User: How can a nanobody grip a site where hydrophobic side chains, which favor burial, lie among charged ones that need water or a polar partner? The target is large ribosomal subunit protein uL23, from Bacteria candidate phyla.

Target sequence: MAKTLIHRPVISEKSISQGTVNKYTFVVDKSASKPLIADAIAKLFKVTVEDVRIINQRGKLKRFRRVLAKRSDRKKAVVTLKSGDRIALFEENK

Starting nanobody: EVQLVESGGGVVQPGGSLRLSCVASRIGSNLYLVAWYRQTPGNQRDWLATIFIDGVAEYADSVKGRFTVSRDNAKNTVYLQMNSLRPEDTALYYCRDKLTGYWGQGTLVTVSS

Folding the sequences together gives this model.
């Protein structure tokens, strides 16, 4: 599978409300940098990206039958778009 | 402009299985975010499942465990595998490209003895 930088949108009550201030949250590949994310989002949605903020969510360790297991780490990006640009995907229910 | 084509619908007995396909007609479409829906006459379309380009899927509670969505990016195709079918699964099934908003024409699934 080719490595995809923008994995999926984060659609929640919080993320939908952030769309009214041009902020959109995505799960992104661990290797993705801010410039790469900005470029990928701009091309995918045909928008202008003004800012990218990275959120790294570390996986928690869980004990299962005397074996420690770590849940997967997640990398998220909060992308701010130019005024007037929008991503309609966040504006529709499932 | 992208057109979607569903296929694989048909008549099956209760407990049976079917696999539906959703193919994008335009070369270069990546099907970033595809969802499956179904509709019975006089009702709104019900969401069933969504699959993202990375293969992660979400399911409605009503079909979780029985339906599986998957994708073959080389064929630009998304599948809906339906197992343990019930008469209430009888409906017109649609795929939708959530990035563009386009719907397919639908494929009919009938579950009856």
């Amino acid at each position: 599978m080719a490595k995809t930088l923008i994995h999926r949108p984060v659609i929640s009550e919080k993320s939908i409300s952030q769309g009214t201030v041009n902020k959109y949250t995505f799960v992104v590949d661990k290797s993705a940098s801010k410039p790469l994310i900005a470029d990928a989002i701009a091309k995918l949605f045909k928008v202008t990206v003004e800012d990218v903020r990275i959120i790294n969510q570390r996986g928690k360790l869980k004990r299962f039958r005397r074996v420690l297991a770590k849940r997967s780490d997640r990398k998220k990006a909060v992308v701010t778009l130019k005024s007037g640009d929008r991503i309609a995907l966040f504006e529709e229910n499932k | 402009e992208v057109q979607l084509v569903e296929s694989g619908g048909g008549v099956v007995q209760p407990g049976g299985s079917l696999r539906l396909s959703c193919v994008a007609s335009r070369i270069g479409s990546n099907l970033y975010l595809v969802a499956w829906y179904r509709q019975t006459p006089g009702n709104q379309r019900d969401w069933l499942a969504t699959i993202f380009i990375d293969g992660v899927a979400e399911y409605a509670d009503s079909v979780k465990g029985r339906f599986t969505v998957s994708r073959d990016n080389a064929k630009n195709t998304v599948y809906l595998q339906m197992n343990s079918l019930r008469p209430e699964d009888t409906a017109l099934y649609y795929c939708r490209d959530k990035l563009t908003g386009y719907w397919g024409q639908g494929t009919l699934v009938t579950v009856s003895s």

Advisor: It has to match both shape and chemistry, and each round tests that match with one edit to the current lead, the best design so far. All structures and outcomes here come from computation, not experiment. Residues are numbered sequentially along each chain, with no antibody scheme. The starting design is the first lead, and it has no reliably predicted position on the target.

User: Does F52W, in the binder's CDR2 loop, reduce its hold on the target?

Advisor: Yes, the predicted hold is reduced. Tryptophan enlarges the aromatic side chain, but neither version docks convincingly, so no contact explains the loss.

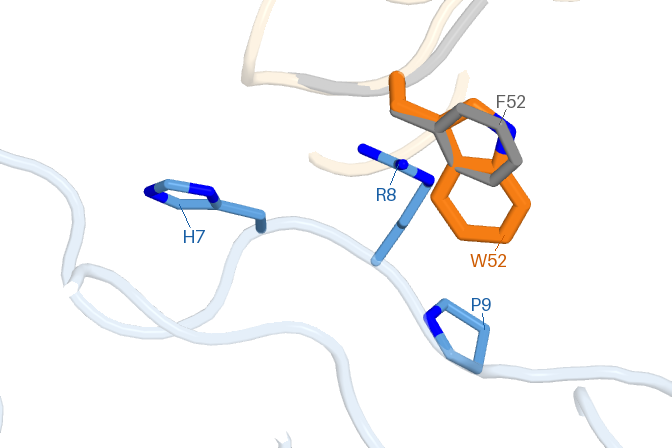
F52W, with the old side chain in gray, the new one in orange, and target His7, Arg8 and Pro9 in blue. Here and below, any dashes link polar atoms that lie close in one sampled model; only those that persist from model to model count as bonds in the text.

User: Tell me plainly whether F52I helps or harms binding.

Advisor: It harms predicted binding. A branched aliphatic side chain replaces the same ring, and the binder's placement remains too uncertain to say why that costs it.

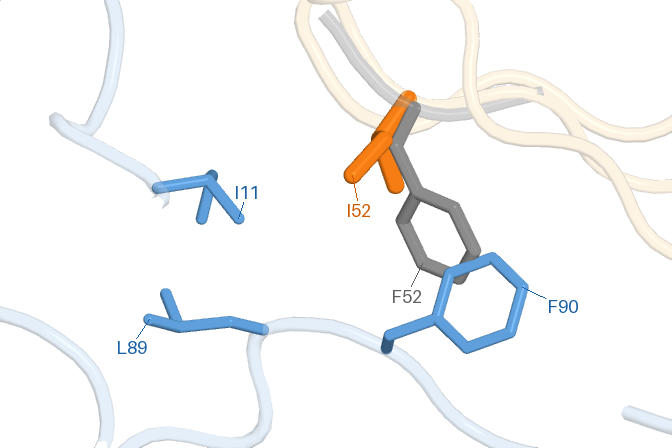
F52I with target Ile11, Leu89 and Phe90, the old binder laid onto the new pose.

User: Is E58S, also in CDR2, a gain or a loss?

Advisor: A loss, by the prediction. Serine shortens the side chain and removes a negative charge, but there are no trustworthy contacts to compare.

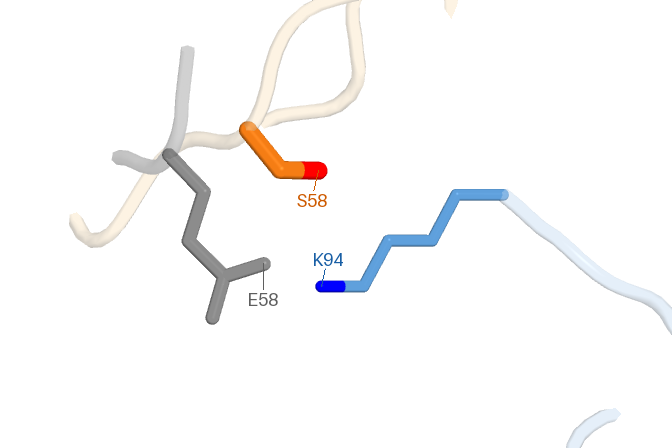
E58S beside target Lys94.

User: Does Y32H, in CDR1, make this a weaker binder?

Advisor: Yes, it is modelled as weaker. Histidine offers a smaller, more polar ring than tyrosine, though what either ring touches is unresolved.

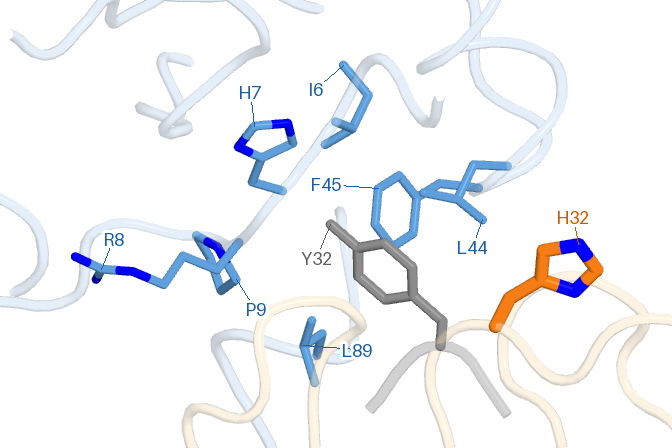
Y32H with target residues including Ile6, Pro9, Leu44 and Phe45.

User: Does L99F, in CDR3, loosen the hold?

Advisor: Yes, the computed hold is looser. Exchanging leucine for a larger, flat hydrophobic group leaves the binder without a settled position, so the cause is unclear.

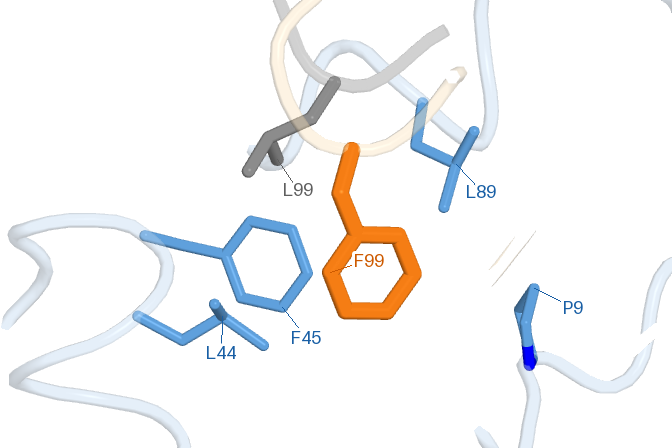
L99F with target Pro9, Leu44, Phe45 and Leu89.

User: Does V56S, in CDR2, help or harm?

Advisor: It is predicted to harm binding. A small hydroxyl-bearing side chain replaces a hydrophobic one, again with no dependable interface to interpret.

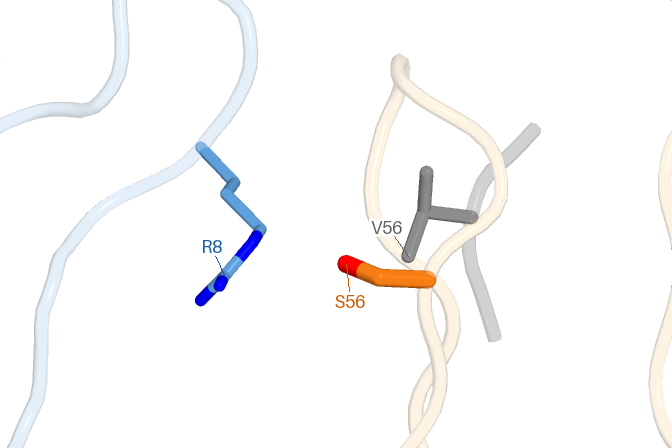
V56S beside target Arg8.

User: Would you call K98D, in CDR3, a gain or a loss?

Advisor: A predicted loss. The side chain becomes shorter and its charge flips from positive to negative, but neither version can be assigned a partner on the target.

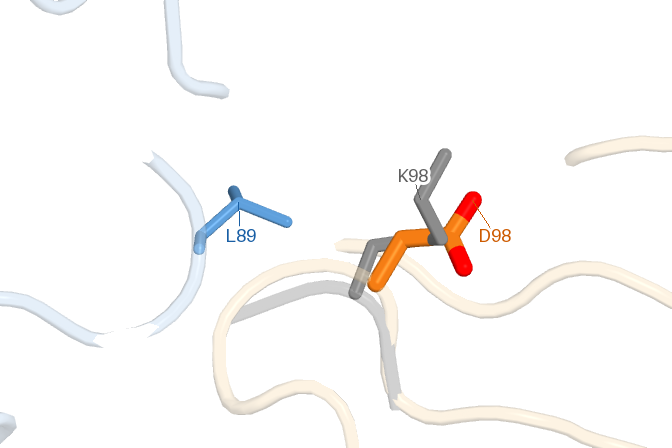
K98D with target Leu89, the old binder superimposed on the new pose.

User: Is the binder weaker with D54N, in CDR2?

Advisor: Yes, it is expected to be weaker. Asparagine keeps roughly the shape of aspartate without its charge. The docking is still too uncertain to supply a reason, and the starting design remains the current lead.

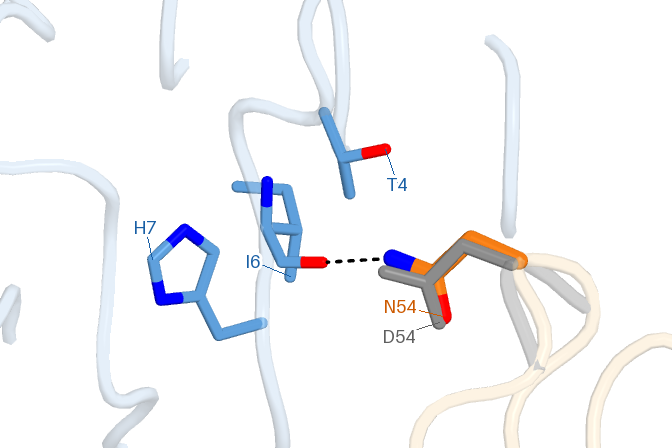
D54N with target Thr4, Ile6 and His7, the old binder overlaid on the new pose.

User: Does K98R reduce how well the binder holds on?

Advisor: No, the predicted hold becomes firmer, and the binder now takes up a credible position. Its Arg98 lies against target Leu89 and Lys94 and hydrogen bonds to the backbone of target Glu92. Arginine keeps lysine's charge but ends in a flat guanidinium group with several hydrogen bond donors, which may suit the backbone carbonyls of this stretch. K98R is carried forward in the current lead.

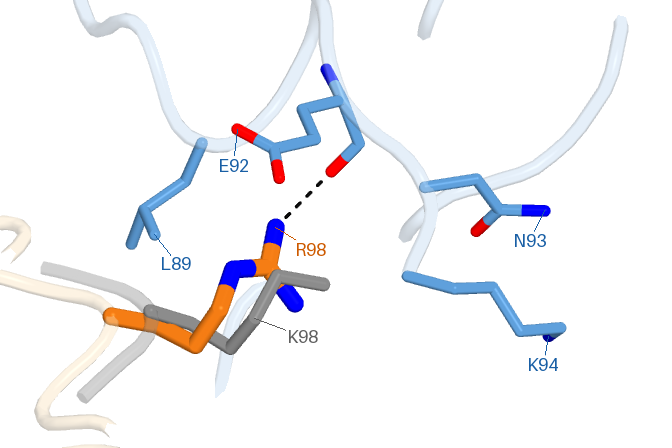
K98R with target Leu89, Glu92, Asn93 and Lys94.

User: On this new background, does F52W help or harm?

Advisor: It harms predicted binding greatly. In the current lead, binder Phe52 rests against target Arg8 and Pro9, whereas with tryptophan the binder no longer docks reliably. The larger ring system may not fit that space. Phe52 stays.

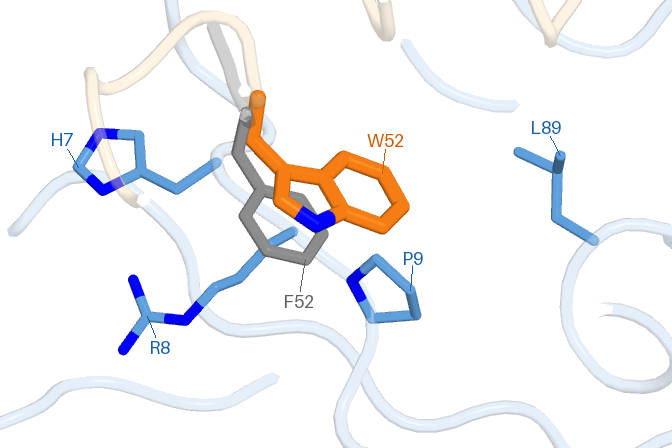
F52W with target His7, Arg8, Pro9 and Leu89.

User: Is L33M, in CDR1, a gain or a loss for binding?

Advisor: A predicted gain. Binder Leu33 touches target Pro9 and Leu89, and Met33 keeps both while also reaching target Ile11. Its longer, unbranched chain plausibly adapts better to this hydrophobic surface. Elsewhere, binder Glu58 gains a salt bridge with target Lys94, which may contribute. The current lead now carries L33M and K98R.

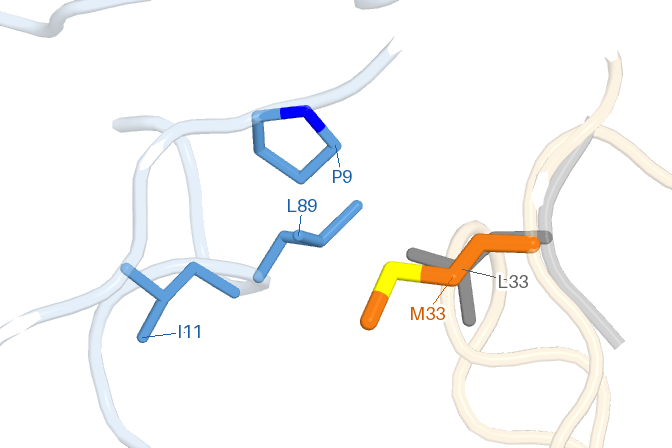
L33M with target Pro9, Ile11 and Leu89.

User: Does Y32D make it a weaker binder?

Advisor: Yes, far weaker in the prediction. Binder Tyr32 sits against target Ile6, Pro9, Leu44 and Leu89, and with aspartate the complex loses its defined arrangement. The likely problem is that a short, charged side chain covers little of this hydrophobic patch and is costly to strip of water.

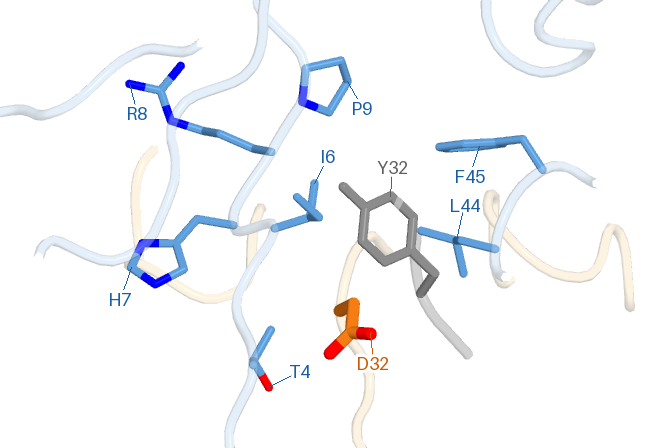
Y32D with target residues including Ile6, Pro9, Leu44 and Phe45.

User: Does M33N reduce the hold?

Advisor: Yes, the modelled hold falls sharply. Binder Met33 covers target Pro9, Ile11 and Leu89, while the asparagine variant cannot be placed with confidence. A short polar amide probably finds little among those nonpolar side chains to replace its hydrogen bonds with water.

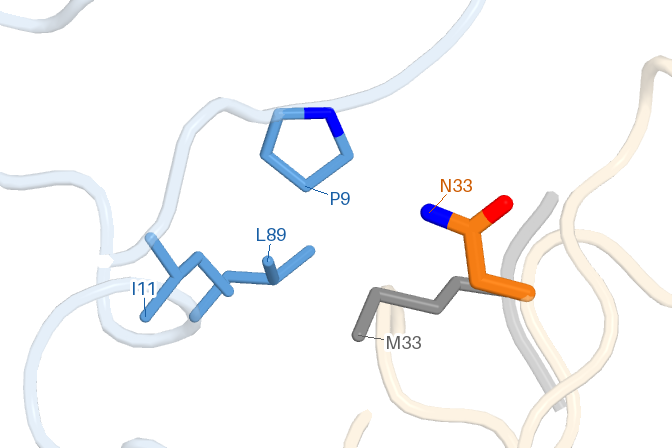
M33N with target Pro9, Ile11 and Leu89, the variant laid onto the earlier design's pose.

User: Tell me whether V56T helps or harms.

Advisor: It harms computed binding. Binder Val56 leans on target Arg8, but Thr56 only grazes it, and the salt bridge from binder Asp54 to that arginine disappears. Threonine has nearly valine's shape, with a hydroxyl in place of a methyl, so nonpolar contact may help hold the arginine where the aspartate can reach it.

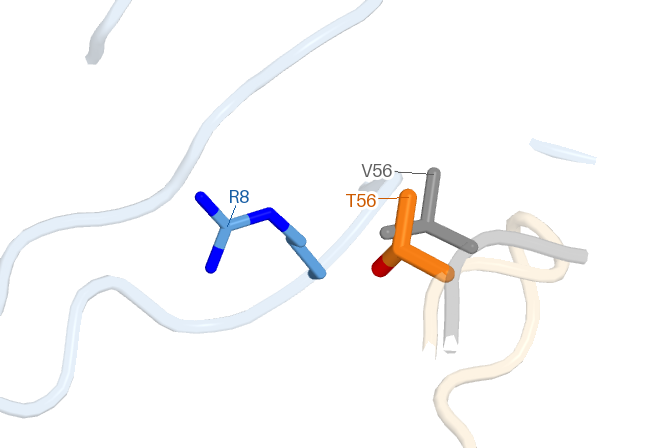
V56T beside target Arg8.

User: Is R98Y a gain or a loss?

Advisor: A large predicted loss. In the current lead, binder Arg98 hydrogen bonds to the backbone of target Leu89 and Glu92, and with tyrosine no convincing docking remains. A rigid ring with a single hydroxyl presumably cannot reproduce those bonds.

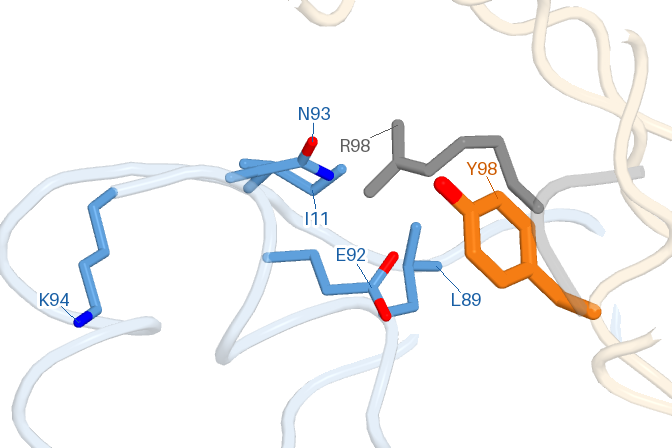
R98Y with target Ile11, Leu89, Glu92, Asn93 and Lys94.

User: Does Y32W leave the binder weaker?

Advisor: No, it is in fact predicted to be stronger. Binder Trp32 keeps tyrosine's contacts with target Ile6, Pro9, Leu44 and Leu89, and extends to target His7, Arg8, Phe26 and Phe45. It also hydrogen bonds to the backbone of target Ile6, while binder Ile53 gains contact with target Thr4. The indole seems to fill the hydrophobic patch more completely while offering an NH donor. Y32W joins L33M and K98R in the current lead.

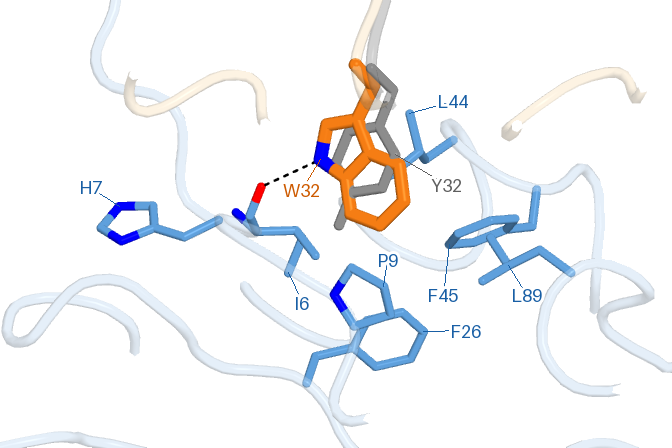
Y32W with target Ile6, His7, Pro9, Phe26, Leu44, Phe45 and Leu89.

User: Does M33W loosen the hold on the target?

Advisor: Yes, the predicted hold is much looser. Binder Met33 now touches target Pro9 and Leu89. Trp33 keeps both and adds target Ile11, and binder Tyr37 gains a hydrogen bond to the backbone of target Lys94. These contacts do not explain the loss, although strain from fitting a bulky, rigid ring is one possibility. Met33 stays.

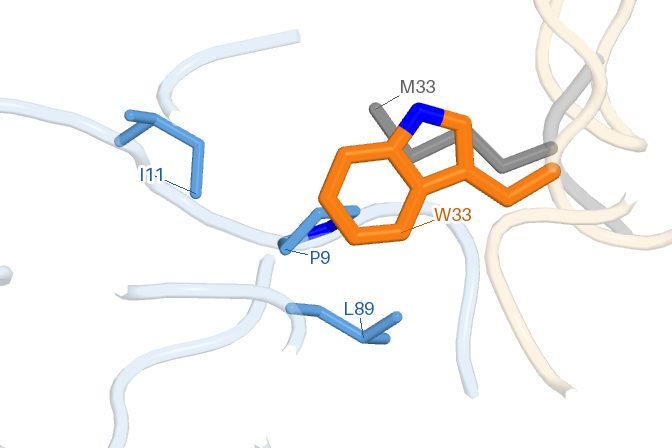
M33W with target Pro9, Ile11 and Leu89.

User: Does R98N help or harm binding?

Advisor: It does great harm to modelled binding. Binder Arg98 bonds to the backbone of target Leu89 and Glu92, whereas Asn98 merely brushes that leucine. Binder Met33 also loses touch with target Pro9, as does binder Tyr37 with target Lys94. Asparagine can donate hydrogen bonds, but it is uncharged and probably too short to make these.

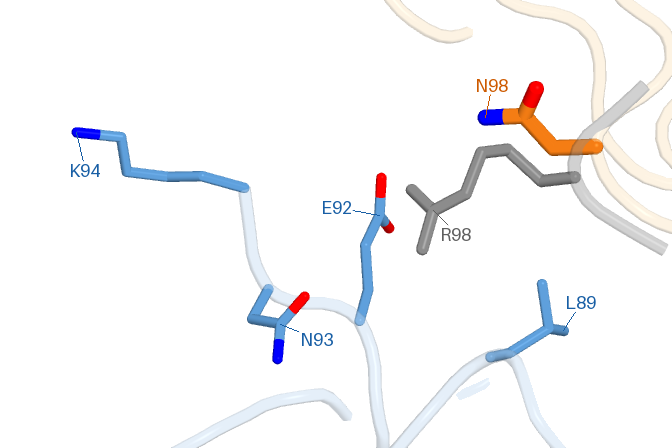
R98N with target Leu89, Glu92, Asn93 and Lys94.

User: Is R96Q, in CDR3, a gain or a loss?

Advisor: A computed loss. Binder Arg96 forms a salt bridge with target Glu92, while neutral Gln96 finds no consistent partner. Binder Tyr37 and Glu58 also let go of target Lys94, and binder Arg98 loses its bond to the backbone of target Leu89. This suggests that the charge pair steadies the target's C-terminal tail for neighboring contacts. Arg96 stays.

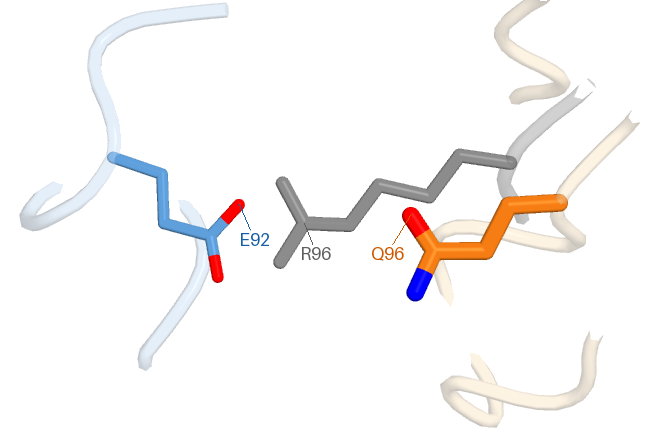
R96Q beside target Glu92.

User: Which design comes out best overall?

Advisor: The one carrying Y32W, L33M and K98R. It is predicted to bind far better than the start, with moderate confidence in its modelled interface.

Final sequence: EVQLVESGGGVVQPGGSLRLSCVASRIGSNLWMVAWYRQTPGNQRDWLATIFIDGVAEYADSVKGRFTVSRDNAKNTVYLQMNSLRPEDTALYYCRDRLTGYWGQGTLVTVSS

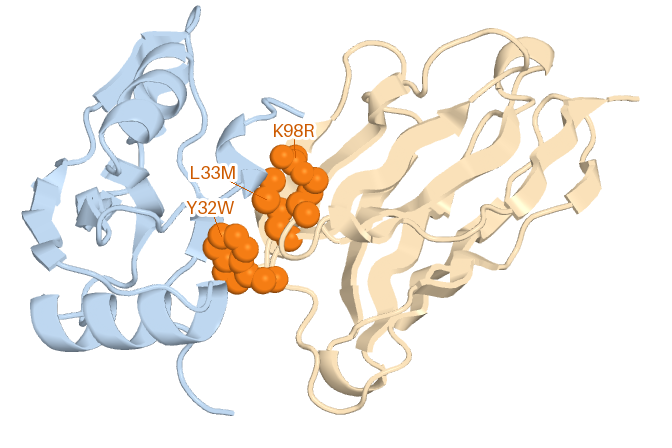
The whole final complex, with the target in pale blue, the binder in pale orange, and the side chains changed by Y32W, L33M and K98R as orange spheres.

User: What does this target want from a binder?

Advisor: The predictions favor a well-filled hydrophobic patch with paired charges around it. At binder position 32 they favor tryptophan, which spans the patch formed by target Ile6, Pro9, Phe26, Leu44, Phe45 and Leu89 and hydrogen bonds to the backbone. At binder position 33 they favor flexible, nonpolar methionine. Binder Leu99 adds cover over target Leu44 and Phe45.

Near the target's C-terminus, they favor arginine at binder position 98 for backbone hydrogen bonds, where lysine's charge alone appears insufficient, and at position 96 to pair with target Glu92. Target Lys94 pairs with binder Glu58 and lies against the binder's framework residues Tyr37 and Trp47, though no round edits those framework positions. Around target Arg8, the favored binder residues are Phe52 for a modest aromatic ring, Val56 for nonpolar support and Asp54 for the opposite charge.

The predictions argue against short polar or charged side chains at binder positions 32 and 33, a hydroxyl at 56, and the tested replacements for either arginine. Extra bulk is favored only selectively: tryptophan improves predicted binding at binder position 32 but sharply reduces it at 33 and 52.